# Shaping a nanobody against dihydroorotate dehydrogenase

A histidine on a helix, with aliphatic and aromatic side chains nearby, marks this site on a Hyphomicrobiales protein annotated as dihydroorotate dehydrogenase. The sequence may be a single domain of it, and the binder is a nanobody. All structures and outcomes here are computer predictions of binding, not measurements.

Target: MTTPDLIYKIATEAAYAPARHASAFAGMPIDAADGYIHFSTATQLAETLRLHFAGQSGLVILGVRTAGLGENLVWEASRGGALFPHLYGGPLPASAIAFEAKVDVAADGSCTLPEAVR

Starting nanobody: QVQLQESGGGLVQAGGSLRLSCAASGRTFSEYRMGWFRQAPGKEREFVATISVNRGSTYYTDSVKGRFTISRDNAKNTVYLQMNSLKPDDTAVYYCAATDSSGLDPSSPSSYLYWGQGTQVTVSS

The predicted pose of the binder on its target:
């Protein structure tokens, strides 16, 4: 039951751009609607992109360090009964973001994940 | 594959109420975000309400807040839309939709993978 060092947020470039100059990222509309920030593990990320982002450009993947997120990072069952990381209690601190990388998803749902995703 | 079947539409006078149901086939219903959309003649399909998998969090378009309530019964594989204080502007075909992903915008039709065939709601003055 080891918490991974990194988890991943899918965002649009347009939504993330202002956060580059801010102390935190509020997330995407889905996060506001559900009351927590949605993340994927490395192994969950490719399937999520394939299922829901086929043919889309203008996406960015944020690599996020789990060490600084504390008790507000909760692992909850979702798709297929697998545990997905959810951050409660406010925006994603900029200090937790280790990297960002652009991603485009082909029409058939395939994409090349950034080399930093492990 | 998920199949969705709406029911409960009809003709109702302004100020009245209707309850829409959407039955889902399959054992995966509890894994899906469910949503309601509507399309009036000559308009684009628009978001009405969504209910998440976890905690059952709900989210509504502004024009229906306080009047409409989305709910789900996972034991019956069914999502509901309770519509109160109906107005002629609520007249539309109402569609049930489902997705098993963490898309970025639950108010966007493109975030949903599966759709029902729709049920007509007509609100007369």
């Amino acid at each position: 039951m080891t918490t991974p060092d990194l988890i991943y947020k899918i965002a649009t470039e347009a939504a993330y751009a202002p956060a580059r100059h801010a102390s935190a990222f509020a997330g995407m509309p889905i996060d506001a609607a559900d009351g927590y920030i949605h993340f994927s593990t490395a192994t969950q990320l490719a399937e999520t992109l394939r299922l829901h982002f086929a043919g889309q450009s203008g996406l960015v993947i944020l690599g996020v360090r789990t060490a600084g997120l504390g008790e507000n990072l909760v692992w909850e069952a979702s798709r297929g009964g697998a545990l997905f990381p959810h951050l409660y209690g406010g925006p994603l601190p900029a200090s937790a973001i280790a990297f960002e990388a652009k991603v485009d998803v082909a029409a058939d749902g395939s994409c090349t994940l950034p080399e930093a995703v492990r | 594959q998920v199949q969705l079947q709406e029911s409960g539409g009809g003709l109702v006078q302004a100020g009245g109420s209707l309850r829409l149901s959407c039955a889902a086939s399959g054992r995966t219903f509890s894994e899906y975000r469910m949503g309601w959309f509507r399309q009036a003649p000559g308009k684009e399909r628009e978001f009405v309400a969504t209910i998440s998998v976890n905690r059952g969090s709900t989210y509504y378009t502004d024009s229906v807040k306080g009047r409409f309530t989305i709910s789900r019964d996972n034991a019956k594989n069914t999502v509901y839309l309770q519509m109160n204080s109906l107005k002629p502007d609520d007249t539309a075909v109402y569609y049930c939709a489902a997705t098993d992903s963490s898309g970025l915008d639950p108010s966007s039709p493109s975030s949903y993978l599966y759709w029902g065939q729709g049920t007509q709601v007509t609100v007369s003055s």

Numbering runs sequentially along each chain, without an antibody scheme. That histidine is the target's His52, initially hydrogen-bonded to the binder's Ser101. Each mutant is made from, and compared with, the current lead, the best design up to that point.

## CDR3 and the hydrophobic patch

Q: Is the predicted effect of Leu104Phe on affinity positive, negative or null?

A: Negative, so the starting design stays. The binder's Leu104 rests against target Ile10, Ala11, Met28 and Phe53, and its backbone hydrogen-bonds to that of Ile30. Phenylalanine keeps all this and also reaches Thr12 and Leu59, so the contacts do not explain the decline.

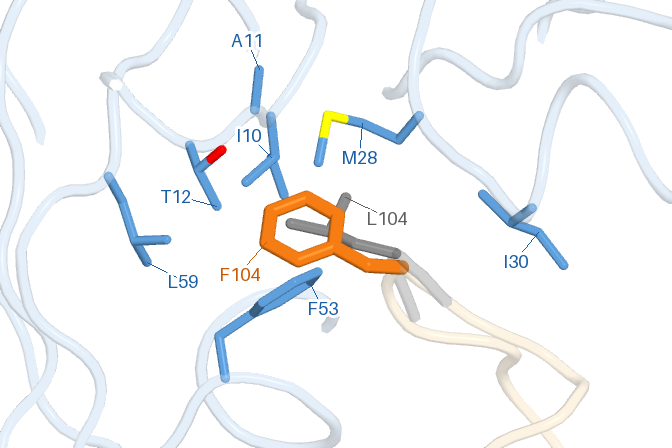
Leu104Phe near target Met28, Phe53 and Leu59, with the old side chain gray, the new one orange and target residues blue. The close-ups each come from a single predicted structure, whose polar contacts are dashed; the text goes by what most predictions agree on, which may be fewer bonds.

Q: Is Leu104Trp bad news for modelled binding?

A: Yes, it suffers badly, and the change is dropped. The binder can no longer be placed reliably, so there are no new contacts to read. The indole ring may be too large for the space leucine occupies.

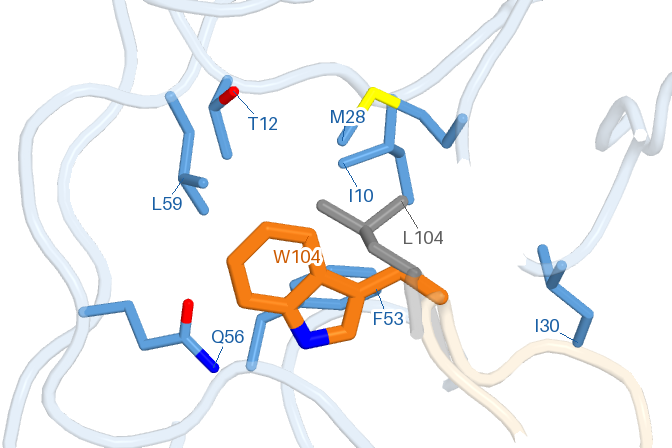
Leu104Trp with target Ile10, Met28, Phe53 and Gln56.

Q: Could Leu104Gly strengthen binding?

A: No, predicted binding falls sharply, and leucine stays. The binding mode is again uncertain. Glycine presumably leaves the patch around target Met28 and Phe53 uncovered and makes the loop floppier.

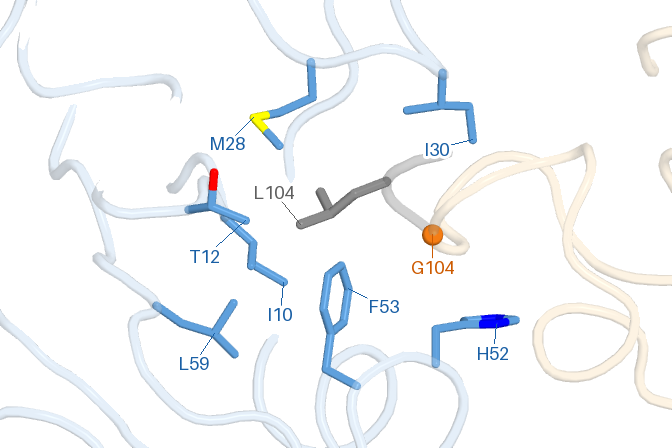
Leu104Gly with target Met28, Ile30 and Phe53.

Q: Which way does Leu104Val move the computed affinity?

A: Far down, so it too is discarded. No trustworthy complex emerges. Valine is hydrophobic but shorter than leucine and branched next to the backbone, which suggests that this patch needs reach as well as greasiness.

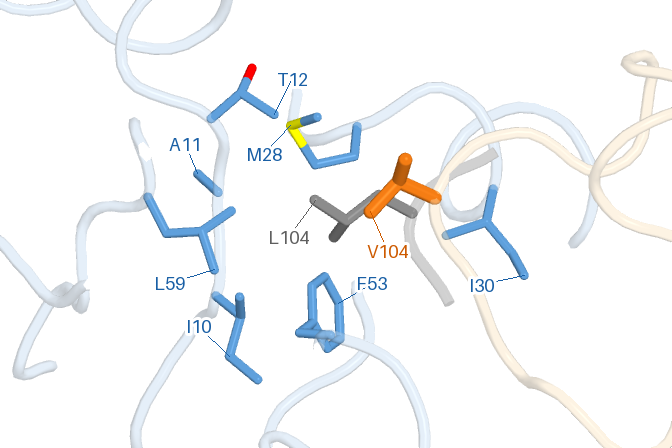
Leu104Val with target Ile10, Met28 and Phe53.

## CDR3 around the target's His38 and His52

Q: Is pairing Ser101Gly with Ser102Leu bad news for predicted binding?

A: No, binding rises, and this mutant becomes the current lead. Binder Ser101 gives up its contact with target His52, and the glycine backbone hydrogen-bonds to His38. Ser102 lay against His38 alone, whereas leucine also meets Phe39, Thr48 and Phe84.

The binder shifts, its Arg55 leaving target Tyr88 and its Arg33 bonding to the Ala33 backbone. Burying leucine among aromatic rings plausibly helps, but neither change is tested alone.

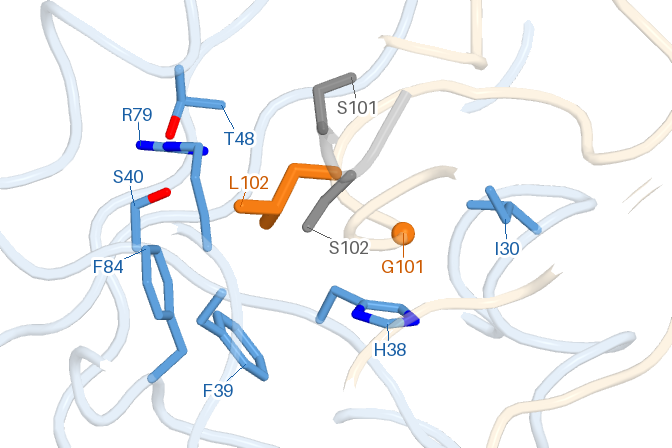
Ser101Gly and Ser102Leu with target His38, Phe39, Thr48 and Phe84.

Q: Could Thr28Val with Asp100Phe boost binding?

A: No, the model expects much weaker binding, and both are dropped. Binder Thr28, in CDR1, only grazes target Gly81, and valine finds no lasting partner. In the current lead, binder Asp100 hydrogen-bonds to target His52 and forms a salt bridge with Arg79. Phenylalanine lies against Leu51 and Arg79 but makes neither bond. That loss is the likelier cause, though the pairing leaves it open.

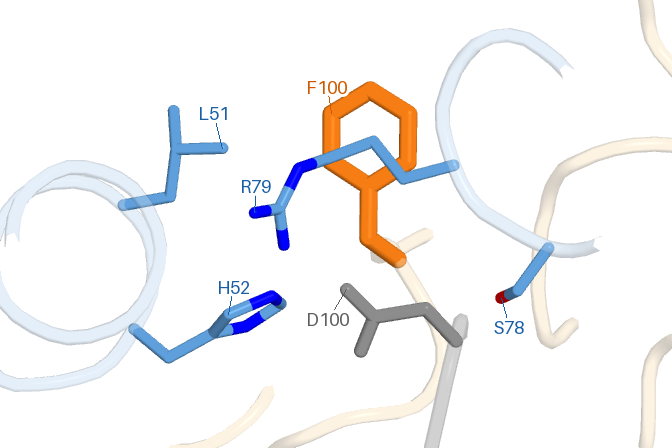
Asp100Phe with target Leu51, His52 and Arg79.

Q: Is the computed effect of Asp100Thr positive, negative or null?

A: Strongly negative, so aspartate stays. Threonine still touches target Arg79, but the salt bridge and the bond to His52 are gone. Binder Arg55 picks up target Glu76 and Tyr88, evidently without making up the difference.

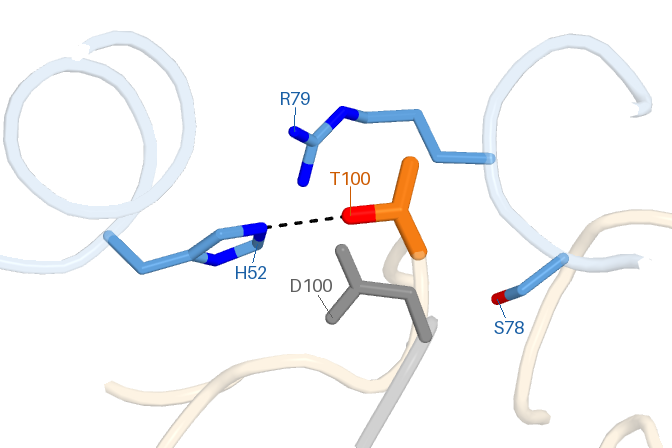
Asp100Thr with target His52, Ser78 and Arg79.

Q: Does Asp100Ser spell trouble for predicted binding?

A: Yes, serious trouble, and it is rejected. The binder moves, and serine scarcely reaches target His52 or Arg79. Every replacement tried here removes the negative charge, suggesting that a hydroxyl or a ring cannot stand in for the carboxylate.

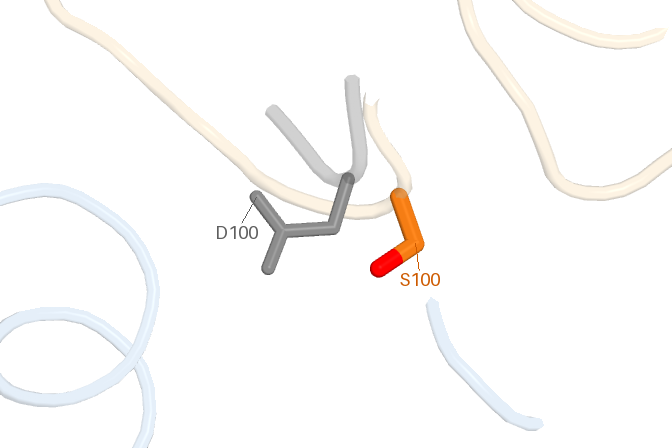
Asp100Ser with the old binder laid onto the new pose and no target residue near enough to draw.

Q: Could Gly103Ser tighten binding?

A: No, predicted binding stays about level, and glycine is retained. Binder Gly103 brushes target Ile30, His52 and Phe53, while serine brushes only Ile30. The pose adjusts, trading some outlying contacts for others. A small side chain seems tolerated here without adding anything.

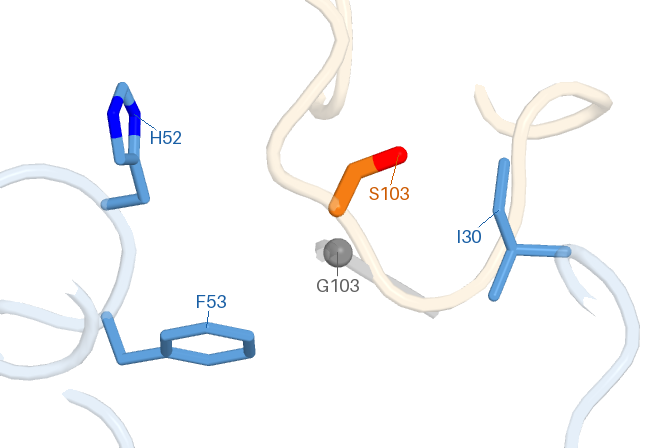
Gly103Ser with target Ile30, His52 and Phe53.

Q: What is the modelled effect of Leu102Phe on affinity?

A: Negative, so leucine stays. The binder shifts, and phenylalanine keeps target His38 but loses Phe39, Thr48 and Phe84. The rigid ring probably cannot settle into the recess that leucine fills.

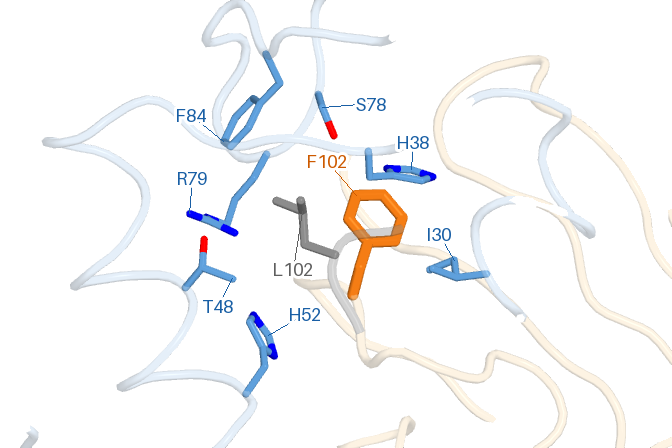
Leu102Phe with target His38, Thr48 and Phe84.

Q: Is Leu102Ile with Ser111Thr bad news for computed binding?

A: Yes, binding suffers, and neither is kept. Isoleucine contacts target Ile30 and His38 but also misses Phe39, Thr48 and Phe84. Binder position 111 only skims target His52 with either side chain. Isoleucine's earlier branching is the natural suspect, although this mutant does not isolate it.

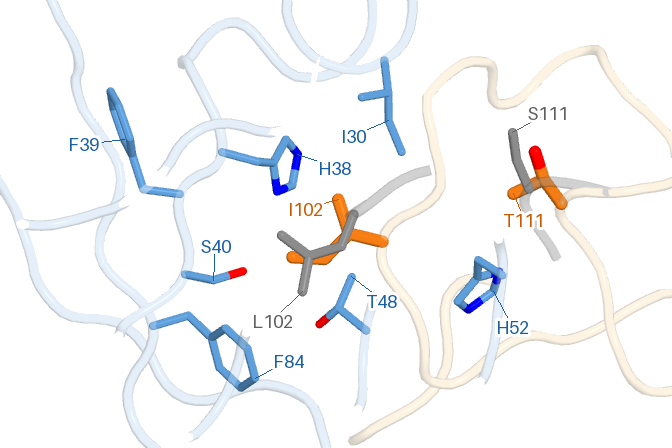
Leu102Ile and Ser111Thr with target Ile30, His38, His52 and Phe84.

## CDR2 and the target's Glu76

Q: Could Asn54Arg boost binding?

A: Yes, predicted binding improves, and this is now the current lead. Binder Asn54 bonded to target Tyr36 in the starting design but has since lost any stable contact. Arginine hydrogen-bonds to Tyr36 and the Ala77 backbone, and lies along Glu76 to form a salt bridge. Its length and positive charge appear well matched to this acidic edge.

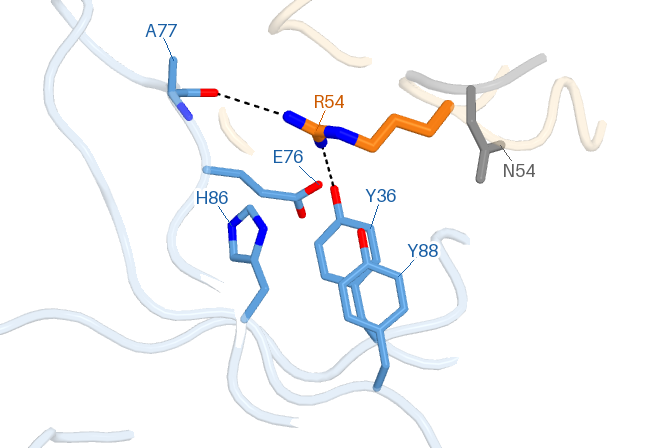
Asn54Arg with target Tyr36, Glu76 and Ala77.

## The target's Met28 to Asp34 stretch and its neighbours

Q: Is the predicted effect of Pro106Leu positive, negative or null?

A: Negative, so proline stays. Binder Pro106 sits against target Pro29, Ile30 and Ala33, while leucine keeps only Ala33. The loss comes despite a new bond from binder Arg27 to the target's Gly80 backbone. Proline's compact ring may both fit this helix and stiffen CDR3.

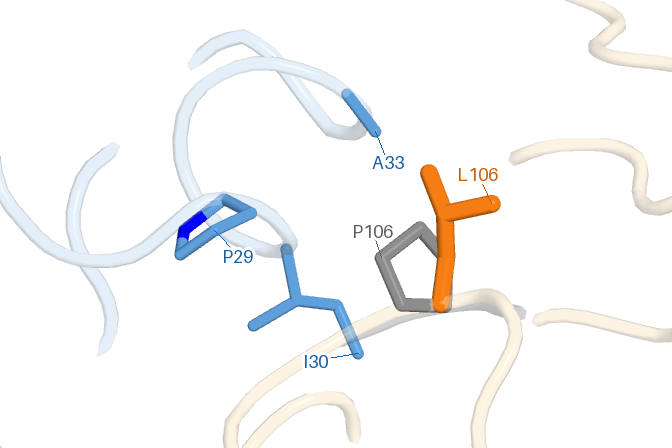
Pro106Leu with target Pro29, Ile30 and Ala33.

Q: Is Leu104Phe, made on the current lead, bad news for modelled binding?

A: No, binding rises, and the change is carried forward. Here binder Leu104 covers target Thr12, Met28 and Phe53. Phenylalanine adds Ile10, Ala11 and Leu59 and preserves the backbone bond to Ile30, though binder Tyr59 leaves target Ala33.

The ring has the same partners as when it lowered predicted affinity in the starting design, so its contacts alone cannot explain the reversal. The intervening changes at binder positions 54, 101 and 102 may seat the loop to accept it better.

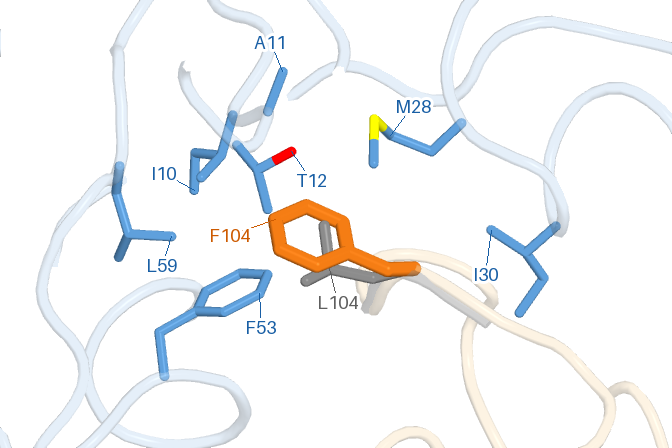
Leu104Phe with target Ile10, Ala11, Thr12, Met28, Phe53 and Leu59.

Q: Could Ser57Arg with Asp105Phe strengthen binding?

A: No, computed binding holds roughly steady, and neither is adopted. Binder Ser57, in CDR2, grazes target Ala33, whereas arginine bonds to the Ala32 backbone and rests on Asp34. Binder Asp105 skims target Pro29 and Ile30, and phenylalanine settles against Pro29. These peripheral contacts may be worth little, or the two changes may offset each other.

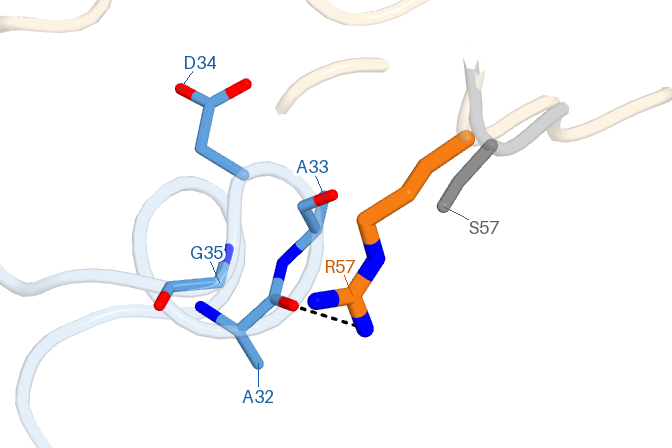
Ser57Arg with target Ala32, Ala33, Asp34 and Gly35.

## What this target wants from a binder

The best design carries Asn54Arg, Ser101Gly, Ser102Leu and Leu104Phe. Its predicted binding is far better than the starting design's, and its interface is modelled with confidence.

Final nanobody: QVQLQESGGGLVQAGGSLRLSCAASGRTFSEYRMGWFRQAPGKEREFVATISVRRGSTYYTDSVKGRFTISRDNAKNTVYLQMNSLKPDDTAVYYCAATDGLGFDPSSPSSYLYWGQGTQVTVSS

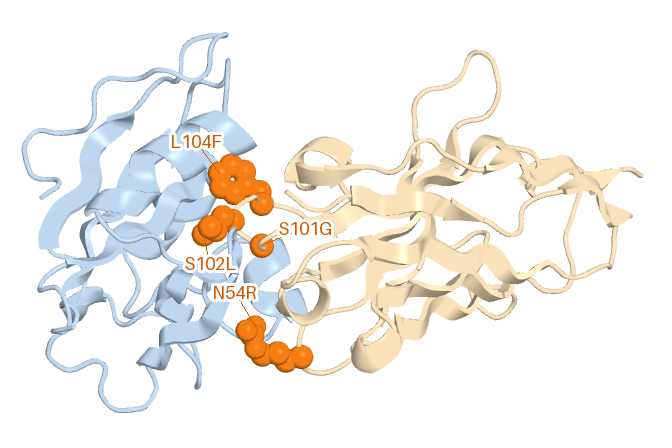
The final complex, with the target pale blue, the binder pale orange and side chains that differ from the start as orange spheres.

The predictions favor a CDR3 that combines one key charge with well-fitted hydrophobic residues. Binder Asp100 engages target His52 and Arg79, Leu102 (introduced with Gly101) nestles among His38, Phe39, Thr48 and Phe84, and Pro106 fits against Pro29, Ile30 and Ala33. Position 104 needs a sizeable hydrophobic side chain over target Met28 and Phe53, with phenylalanine preferred to leucine only once the other changes are present. Outside CDR3, the predictions favor binder Arg54 facing target Glu76, while the unchanged Arg33 pairs with target Asp34.

They argue against removing the charge at binder position 100, replacing Pro106 with leucine, placing phenylalanine or perhaps isoleucine at 102, and using glycine, valine or tryptophan at 104. Extra contacts do not guarantee a predicted gain, and a change that loses in one background can win in another.